Interviewer: The target is an anti-sigma factor antagonist from Amycolatopsis: MAAAGSRILMHDGRMAAPSDRPQAEPPPAHAMTVSAEHRGRDVVLTATGELDVATLPKLRGLIRLALVDRPRLLVLDLSELRFISSSGLGLLAGTHREAAPAELRVVAGTAVRRVMAFTDLLEFLNVYSTMEEALTDAG

The starting minibinder is: SSPWSRAKRGIQKLVANPYDPDNVKEALKQIIEFARSEGDLETAEALEEALEKFAKGEITKKELAESIEPYAEKTENKRLALLIETFIGSL

Predicted complex (target, then binder):
């Protein structure tokens, strides 16, 4: 199903129409979408959109929930993430330090790699260009 | 499946599509079941009351979050606190 960002969705509107249940709201222009996939003992979290102070609690919560069950791998697929703030980078670094016994692996696209290049995070984190590489690295 | 696993899956579905109010209601319902399974009936009852108001359209997602946030801070059950916090962050 298309997570369509339309021109209408770029201007967050309010809906007041009554119904028997709460009404669906249009996606905000800067929404971050995160999905989870369980692969045996591994968990993959895929994020799209922007990771900043406003969207960070969503990803942090899913990371924390995943780590409670002590997976073998936690893979963060950020290949489609358009923007990452300093707070987002802090989340990645903090997750890496605290993930044990899980191993954190990050799939980073161009936007995330450019930001990480101004820091030591490319060397600190286990960063991959593709999901296939992240899932198949023997470690 | 365990109440813990169902509550996690409810949140995962909510995060994947937060704009469907059925996902909001189902995620919260599973958190309520988890709270009951852990013996935190005070939290379960408060969340159930909030769910009922939300389902009737009496409160918004923002008001729902505000009404249940104190219980994330109050509960001594770390997993329950995490579920509530993540639920709020997903609204």
């Amino acid at each position: 199903m298309a997570a369509a960002g339309s021109r209408i969705l770029m201007h967050d509107g309010r809906m007041a129409a009554p119904s028997d249940r709460p009404q669906a709201e249009p996606p905000p222009a800067h929404a971050m979408t995160v999905s989870a996939e369980h692969r045996g003992r591994d968990v993959v979290l895929t994020a799209t959109g922007e990771l900043d102070v406003a969207t960070l609690p969503k990803l942090r919560g899913l990371i924390r929930l995943a780590l409670v069950d002590r997976p073998r791998l936690l893979v963060l697929d950020l290949s489609e993430l358009r923007f990452i703030s300093s707070s987002g980078l802090g989340l990645l670094a903090g997750t890496h330090r605290e993930a044990a016994p899980a191993e954190l692996r990050v799939v980073a696209g161009t936007a995330v790699r450019r930001v990480m290049a101004f820091t030591d995070l490319l060397e600190f984190l286990n960063v991959y260009s593709t999901m296939e590489e992240a899932l198949t690295d023997a470690g | 499946s365990s109440p813990w696993s169902r509550a996690k899956r409810g949140i995962q579905k909510l995060v994947a599509n937060p704009y469907d109010p059925d996902n909001v209601k189902e995620a919260l319902k599973q958190i309520i079941e988890f709270a009951r399974s852990e013996g935190d009936l005070e939290t379960a009852e408060a969340l159930e009351e909030a769910l009922e108001k939300f389902a009737k359209g009496e409160i918004t997602k923002k008001e729902l979050a505000e009404s249940i946030e104190p219980y994330a801070e109050k509960t001594e059950n770390k997993r329950l606190a995490l579920l509530i916090e993540t639920f709020i962050g997903s609204l």

Designer: All structures and binding effects here are computational predictions, with no experimental measurements behind them.

Interviewer: The first round is P21E, in binder helix 2, where the proline rests against target P22 and Q23. Is this variant predicted to be the better binder?

Designer: No, it is predicted to be comparable, so the starting design remains the current lead. The glutamate finds no steady partner, which suggests the proline's contacts with this loop contribute little.

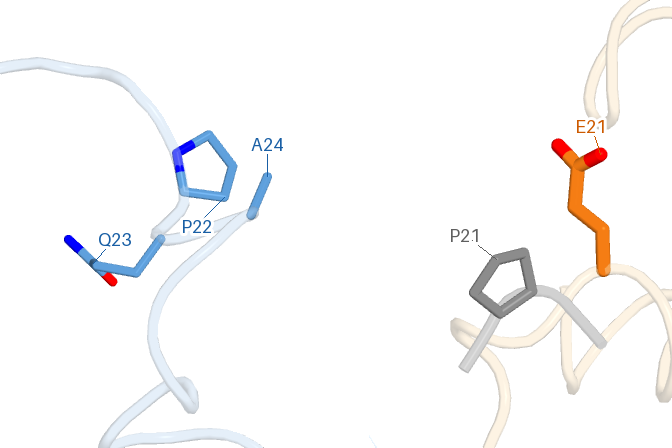
P21E beside target P22, Q23 and A24, with the old side chain gray, the new one orange and target residues blue. Each close-up shows one of several predicted models, with close polar atoms joined by dashes; only those that persist from model to model count as bonds in the text.

Interviewer: Binder A16, in helix 1, just grazes target T33 and V34. What does A16E do to affinity?

Designer: Predicted affinity holds steady, and alanine stays. The glutamate lies against target S35, while binder L83 loses contact with target L65, so a gain and a loss may cancel.

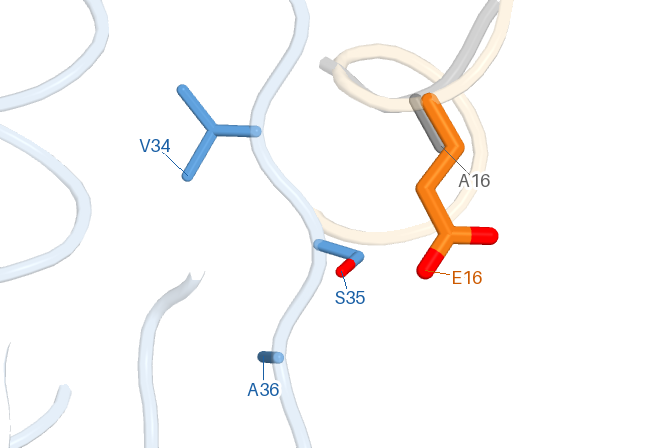
A16E with target V34, S35 and A36.

Interviewer: Binder Y19, in a loop, lies along target E25 through P28. How should Y19F affect complex formation?

Designer: It is predicted to leave it unaffected, so tyrosine stays. Without the hydroxyl, the ring meets target H30 instead. This loop region seems to accommodate either arrangement.

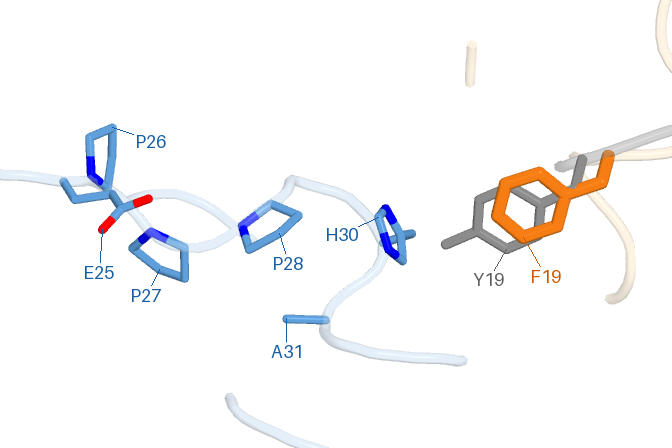
Y19F with target E25 through P28, H30 and A31.

Interviewer: Binder G89, in helix 5, scarcely reaches target P57 and K58. Is G89Q predicted to bind more strongly?

Designer: Yes, modelled binding is stronger, and this becomes the current lead. Glutamine settles against target P57, and may also steady the helix better than flexible glycine. Binder W4 gains packing against target D69, but that also happens with P21E and Y19F, without benefit.

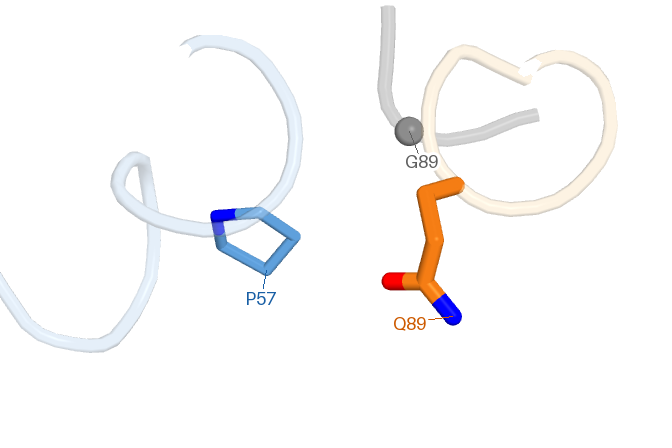
G89Q beside target P57.

Interviewer: Binder T86, in helix 5, sits against target G61 and L65. My colleague thinks T86H binds more poorly than the current lead. Is that so?

Designer: Yes, predicted binding is far poorer, and threonine stays. No reliable bound arrangement emerges. Target G61 has no side chain and lets the helices approach closely, probably leaving too little room for a ring.

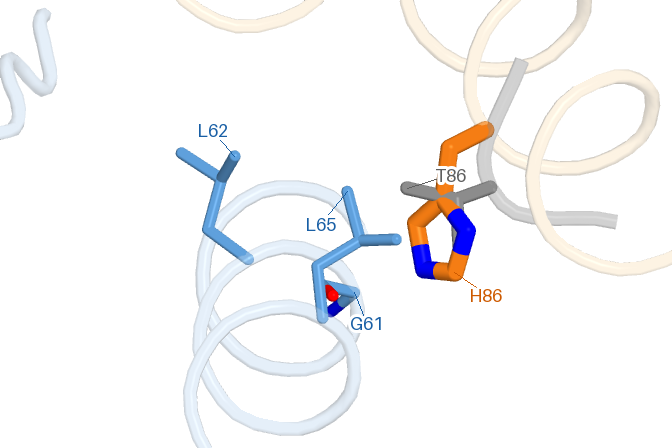
T86H with target G61, L62 and L65.

Interviewer: Binder L82, also in helix 5, leans on target R64 and L65. Is L82K predicted to be the better binder?

Designer: No, it is predicted to be far worse and is dropped. Its placement on the target is uncertain. Lysine probably gives up hydrophobic packing while bringing a positive charge near target R64.

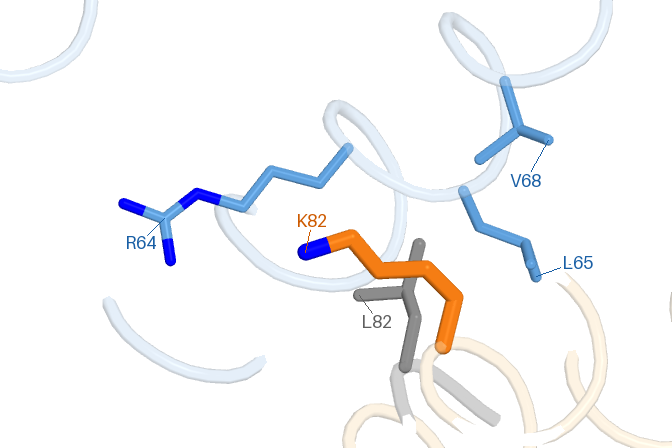
L82K with target R64, L65 and V68.

Interviewer: What does L82W, replacing that same leucine against target R64 and L65, do to affinity?

Designer: It lowers predicted affinity sharply, so leucine stays. There is no dependable complex to inspect, but the large indole may not fit between the helices.

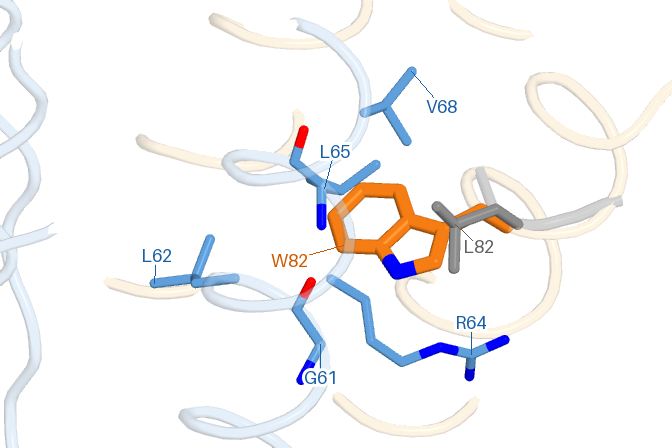
L82W laid onto the earlier design's pose, with target G61, L62, R64, L65 and V68.

Interviewer: L82M puts methionine in place of that leucine beside target R64 and L65. What do you predict for complex formation?

Designer: It is predicted to be strongly disfavoured, and the current lead stands. Methionine touches target V68 instead, and binder W4 loses its packing against target D69. Hydrophobicity alone seems insufficient; leucine's branched shape may matter.

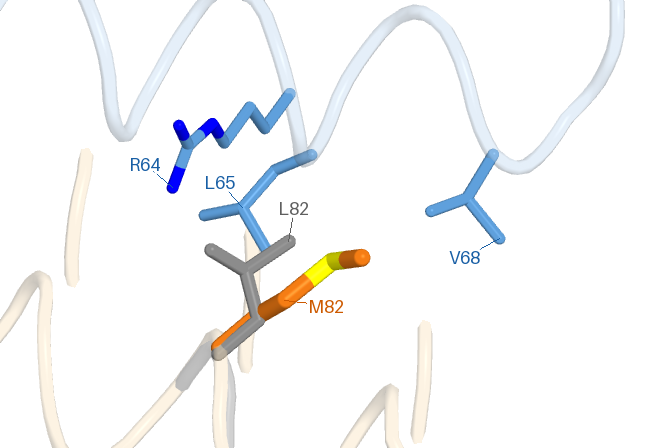
L82M with target R64, L65 and V68, the old binder laid onto the new pose.

Interviewer: Is L82F, with phenylalanine replacing the leucine at target R64 and L65, predicted to bind more strongly?

Designer: No, it is expected to bind much more weakly and is set aside. It has no well-defined position on the target. A flat, rigid ring probably cannot reproduce leucine's fit.

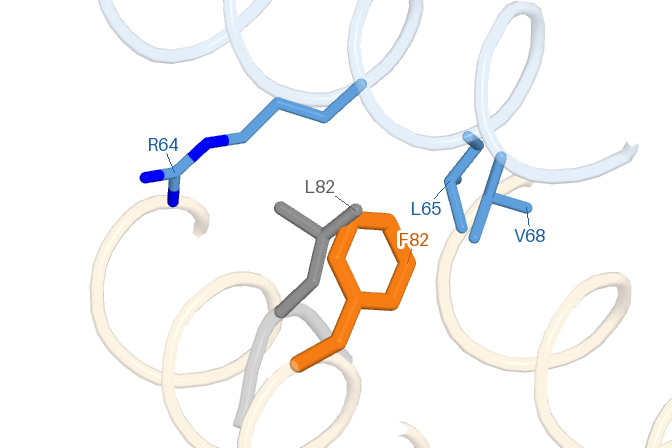
L82F with target R64, L65 and V68.

Interviewer: Binder V15, in helix 1, nestles among target V34, K58 and L62. A colleague expects V15W to weaken binding. What is your opinion?

Designer: The prediction agrees, by a wide margin, so valine stays. The complex cannot be modelled confidently. Tryptophan is probably too large for this space between the target's strand and helix.

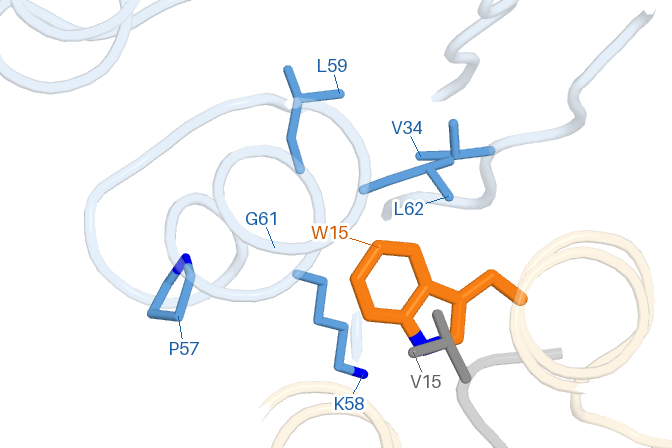
V15W with target V34, K58, L62 and their neighbours.

Interviewer: Binder L83, in helix 5, contacts target L65. Is L83V predicted to make a better binder?

Designer: No, a much worse one in the prediction, so leucine is retained. Valine hardly reaches target L65, binder K8 loses its packing there, and binder R79 loses target V68. Shortening this side chain may loosen the surrounding patch.

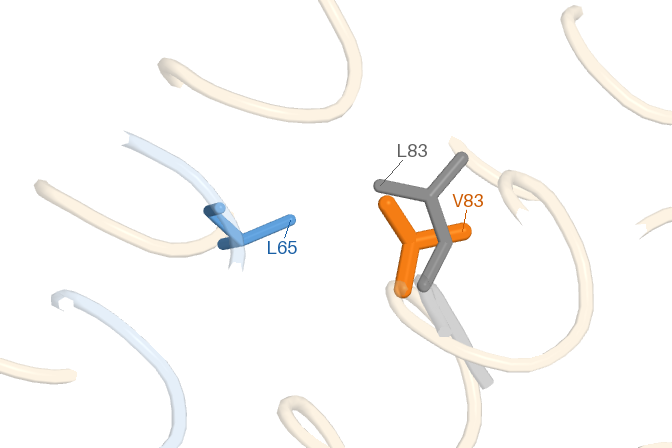
L83V beside target L65.

Interviewer: Back at binder T86, against target G61 and L65, what does T86R do to affinity?

Designer: Computed affinity falls steeply, and threonine stays. No trustworthy bound structure emerges. As with histidine, crowding is the likely cause, and nearby target R64 may add charge repulsion.

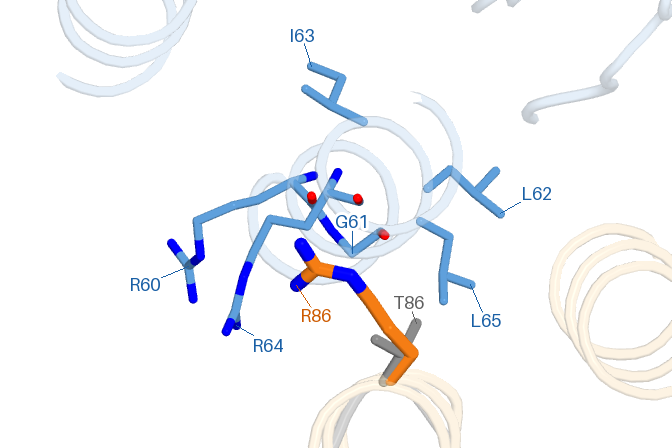
T86R laid onto the earlier design's pose, with target R60 through L65.

Interviewer: Binder K25, in helix 2, has no steady contact with the target. What is your prediction for complex formation with K25M?

Designer: It is predicted to be favoured, and K25M joins G89Q in the current lead. Methionine has no steady target contact either. However, binder Y19 gains a backbone-to-backbone hydrogen bond with target E25, and binder P21 picks up packing against target P22 and A24. The effect may be indirect; residue 25's own contacts don't explain it.

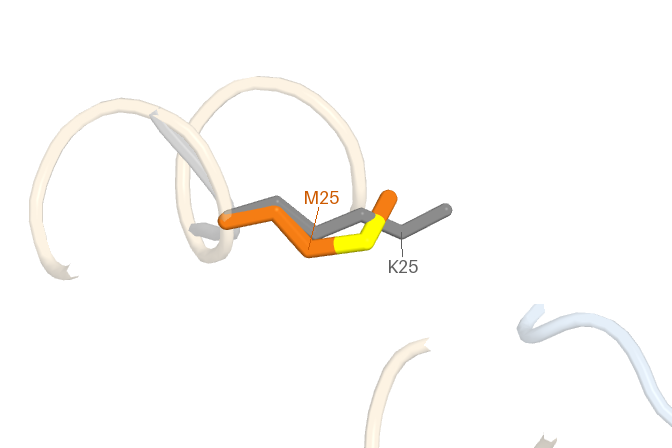
K25M, the old binder laid onto the new pose, with no target residue close enough to draw.

Interviewer: Binder I11, in helix 1, presses against target L65. Is I11W predicted to bind more strongly?

Designer: No, modelled binding is far weaker, and isoleucine is kept. The variant has no convincing placement. Several binder side chains converge on target L65, so an indole probably overcrowds them.

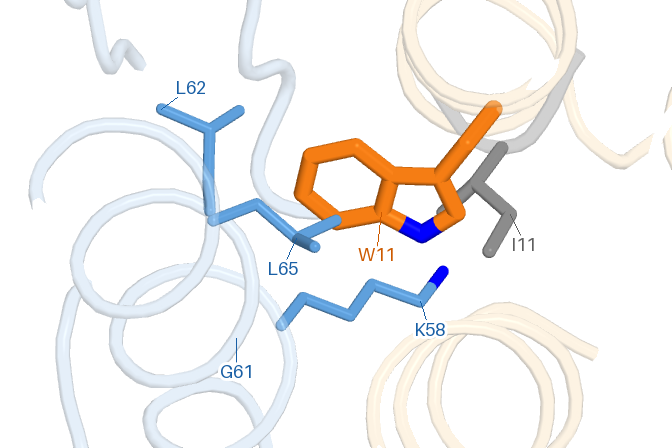
I11W with target K58, G61, L62 and L65.

Interviewer: Binder K8, in helix 1, touches target L65 and forms a salt bridge with target D69. My colleague thinks K8V binds more poorly than the current lead. Do you agree?

Designer: No, it is predicted to bind more strongly and is carried forward. The salt bridge disappears and valine only brushes target L65, so the contacts don't account for the gain. That charge pair appears dispensable.

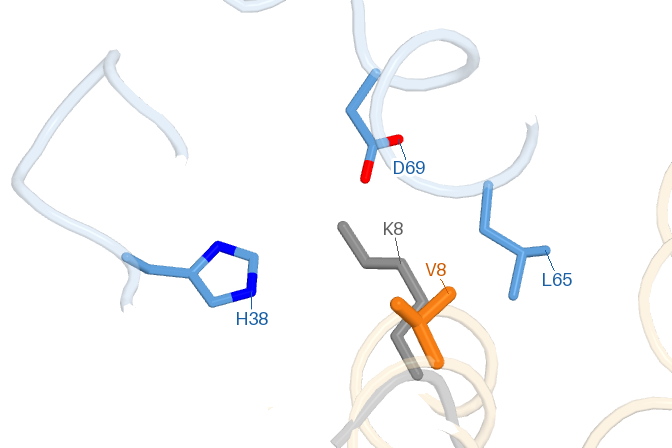
K8V with target H38, L65 and D69.

Interviewer: L82H changes the binder leucine lying against target R64 and L65. Is this predicted to be the better binder?

Designer: No, it is predicted to be far worse, so leucine stays. Histidine touches and hydrogen bonds to target R64 but no longer packs against L65. A polar contact apparently cannot replace leucine's snug hydrophobic fit.

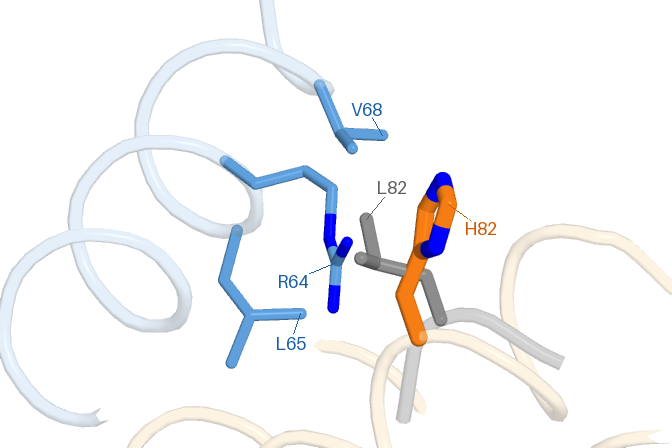
L82H with target R64, L65 and V68.

Interviewer: Returning to binder V15, among target V34, K58 and L62, what does V15A do to affinity?

Designer: It raises predicted affinity and enters the current lead. Alanine keeps the contact with target L62, and its backbone hydrogen bonds to target K58. Binder Q12, A16 and T86 gain packing against target H38, S35 and L62, respectively. A smaller side chain may let the helix settle closer, which also fits the tryptophan result.

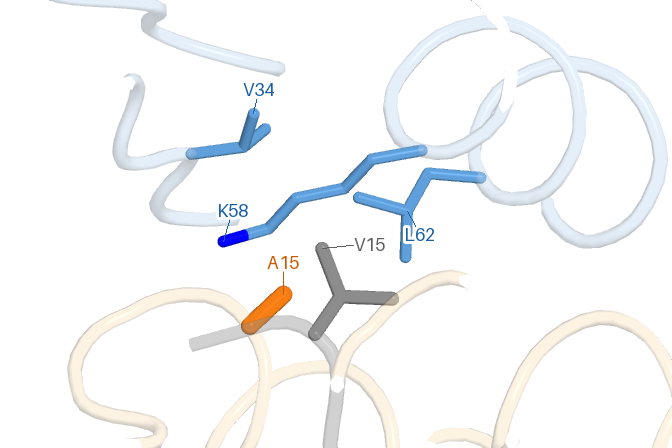
V15A with target V34, K58 and L62.

Interviewer: Binder S90, in helix 5, makes only glancing contact with target K58 and L62. How should S90Y affect complex formation?

Designer: No meaningful change is predicted, so serine stays. Tyrosine lies against both residues and hydrogen bonds to the backbone of target K58, which binder Q89 now touches too. But binder A15 loses its hydrogen bond to target K58, and binder T86 loses target L62, so the changes plausibly offset each other.

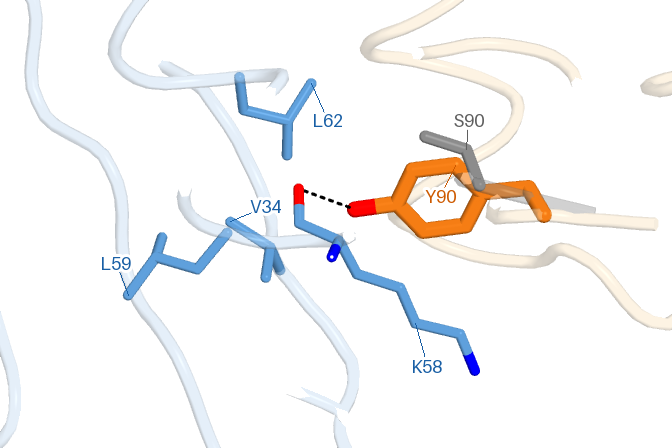
S90Y with target V34, K58, L59 and L62.

Interviewer: Binder D20, in a loop, skims target A24. Is D20E predicted to bind more strongly?

Designer: No, predicted binding is comparable, and aspartate stays. Glutamate also only skims target A24, so the same charge on a longer side chain seems to add nothing.

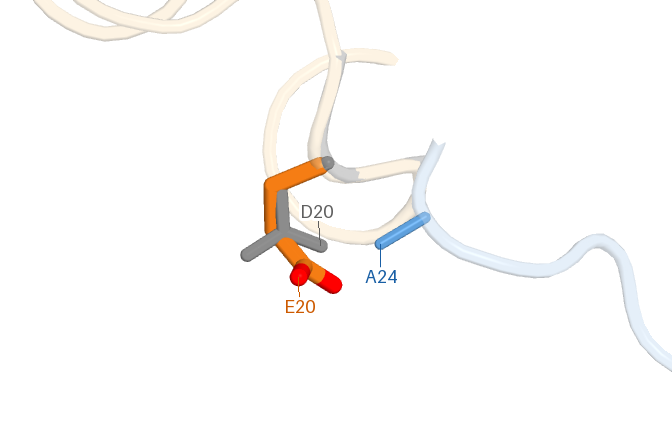
D20E beside target A24.

Interviewer: Which design comes out best overall?

Designer: The one carrying K8V, V15A, K25M and G89Q. It is predicted to bind far better than the start, with a confidently modelled interface. Its sequence is: SSPWSRAVRGIQKLAANPYDPDNVMEALKQIIEFARSEGDLETAEALEEALEKFAKGEITKKELAESIEPYAEKTENKRLALLIETFIQSL

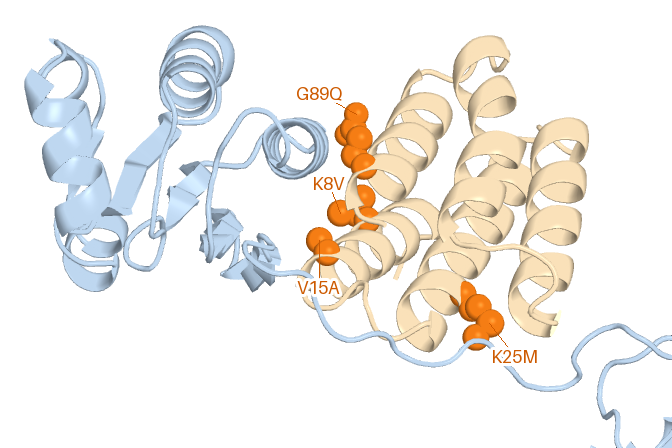
The whole final complex, with the target pale blue, the binder pale orange and side chains that differ from the start as orange spheres.

Interviewer: What does this target want from a binder?

Designer: The predictions favour a close, largely hydrophobic fit around target L65, supplied by binder W4, V8 and I11 in helix 1 and L82 and T86 in helix 5. They prefer leucine at binder position 82 to every replacement tried, leucine over valine at 83, isoleucine over tryptophan at 11, and compact threonine at 86, facing target G61. They also favour small alanine at 15, glutamine at 89 reaching target P57, and valine at 8 and methionine at 25 over lysine, though the reasons for those last two are unclear.

Around that core, the final model has salt bridges from binder E85 to target R64 and binder D22 to target R21, plus hydrogen bonds from binder W4 to target D69 and binder R9 and Q12 to target H38. No round tests these directly. The mutations tried at binder positions 16, 19, 20, 21 and 90 make little predicted difference.

Above all, the predictions favour avoiding bulky side chains at binder positions 11, 15 and 86, a different shape or charge at 82, and a shorter side chain at 83.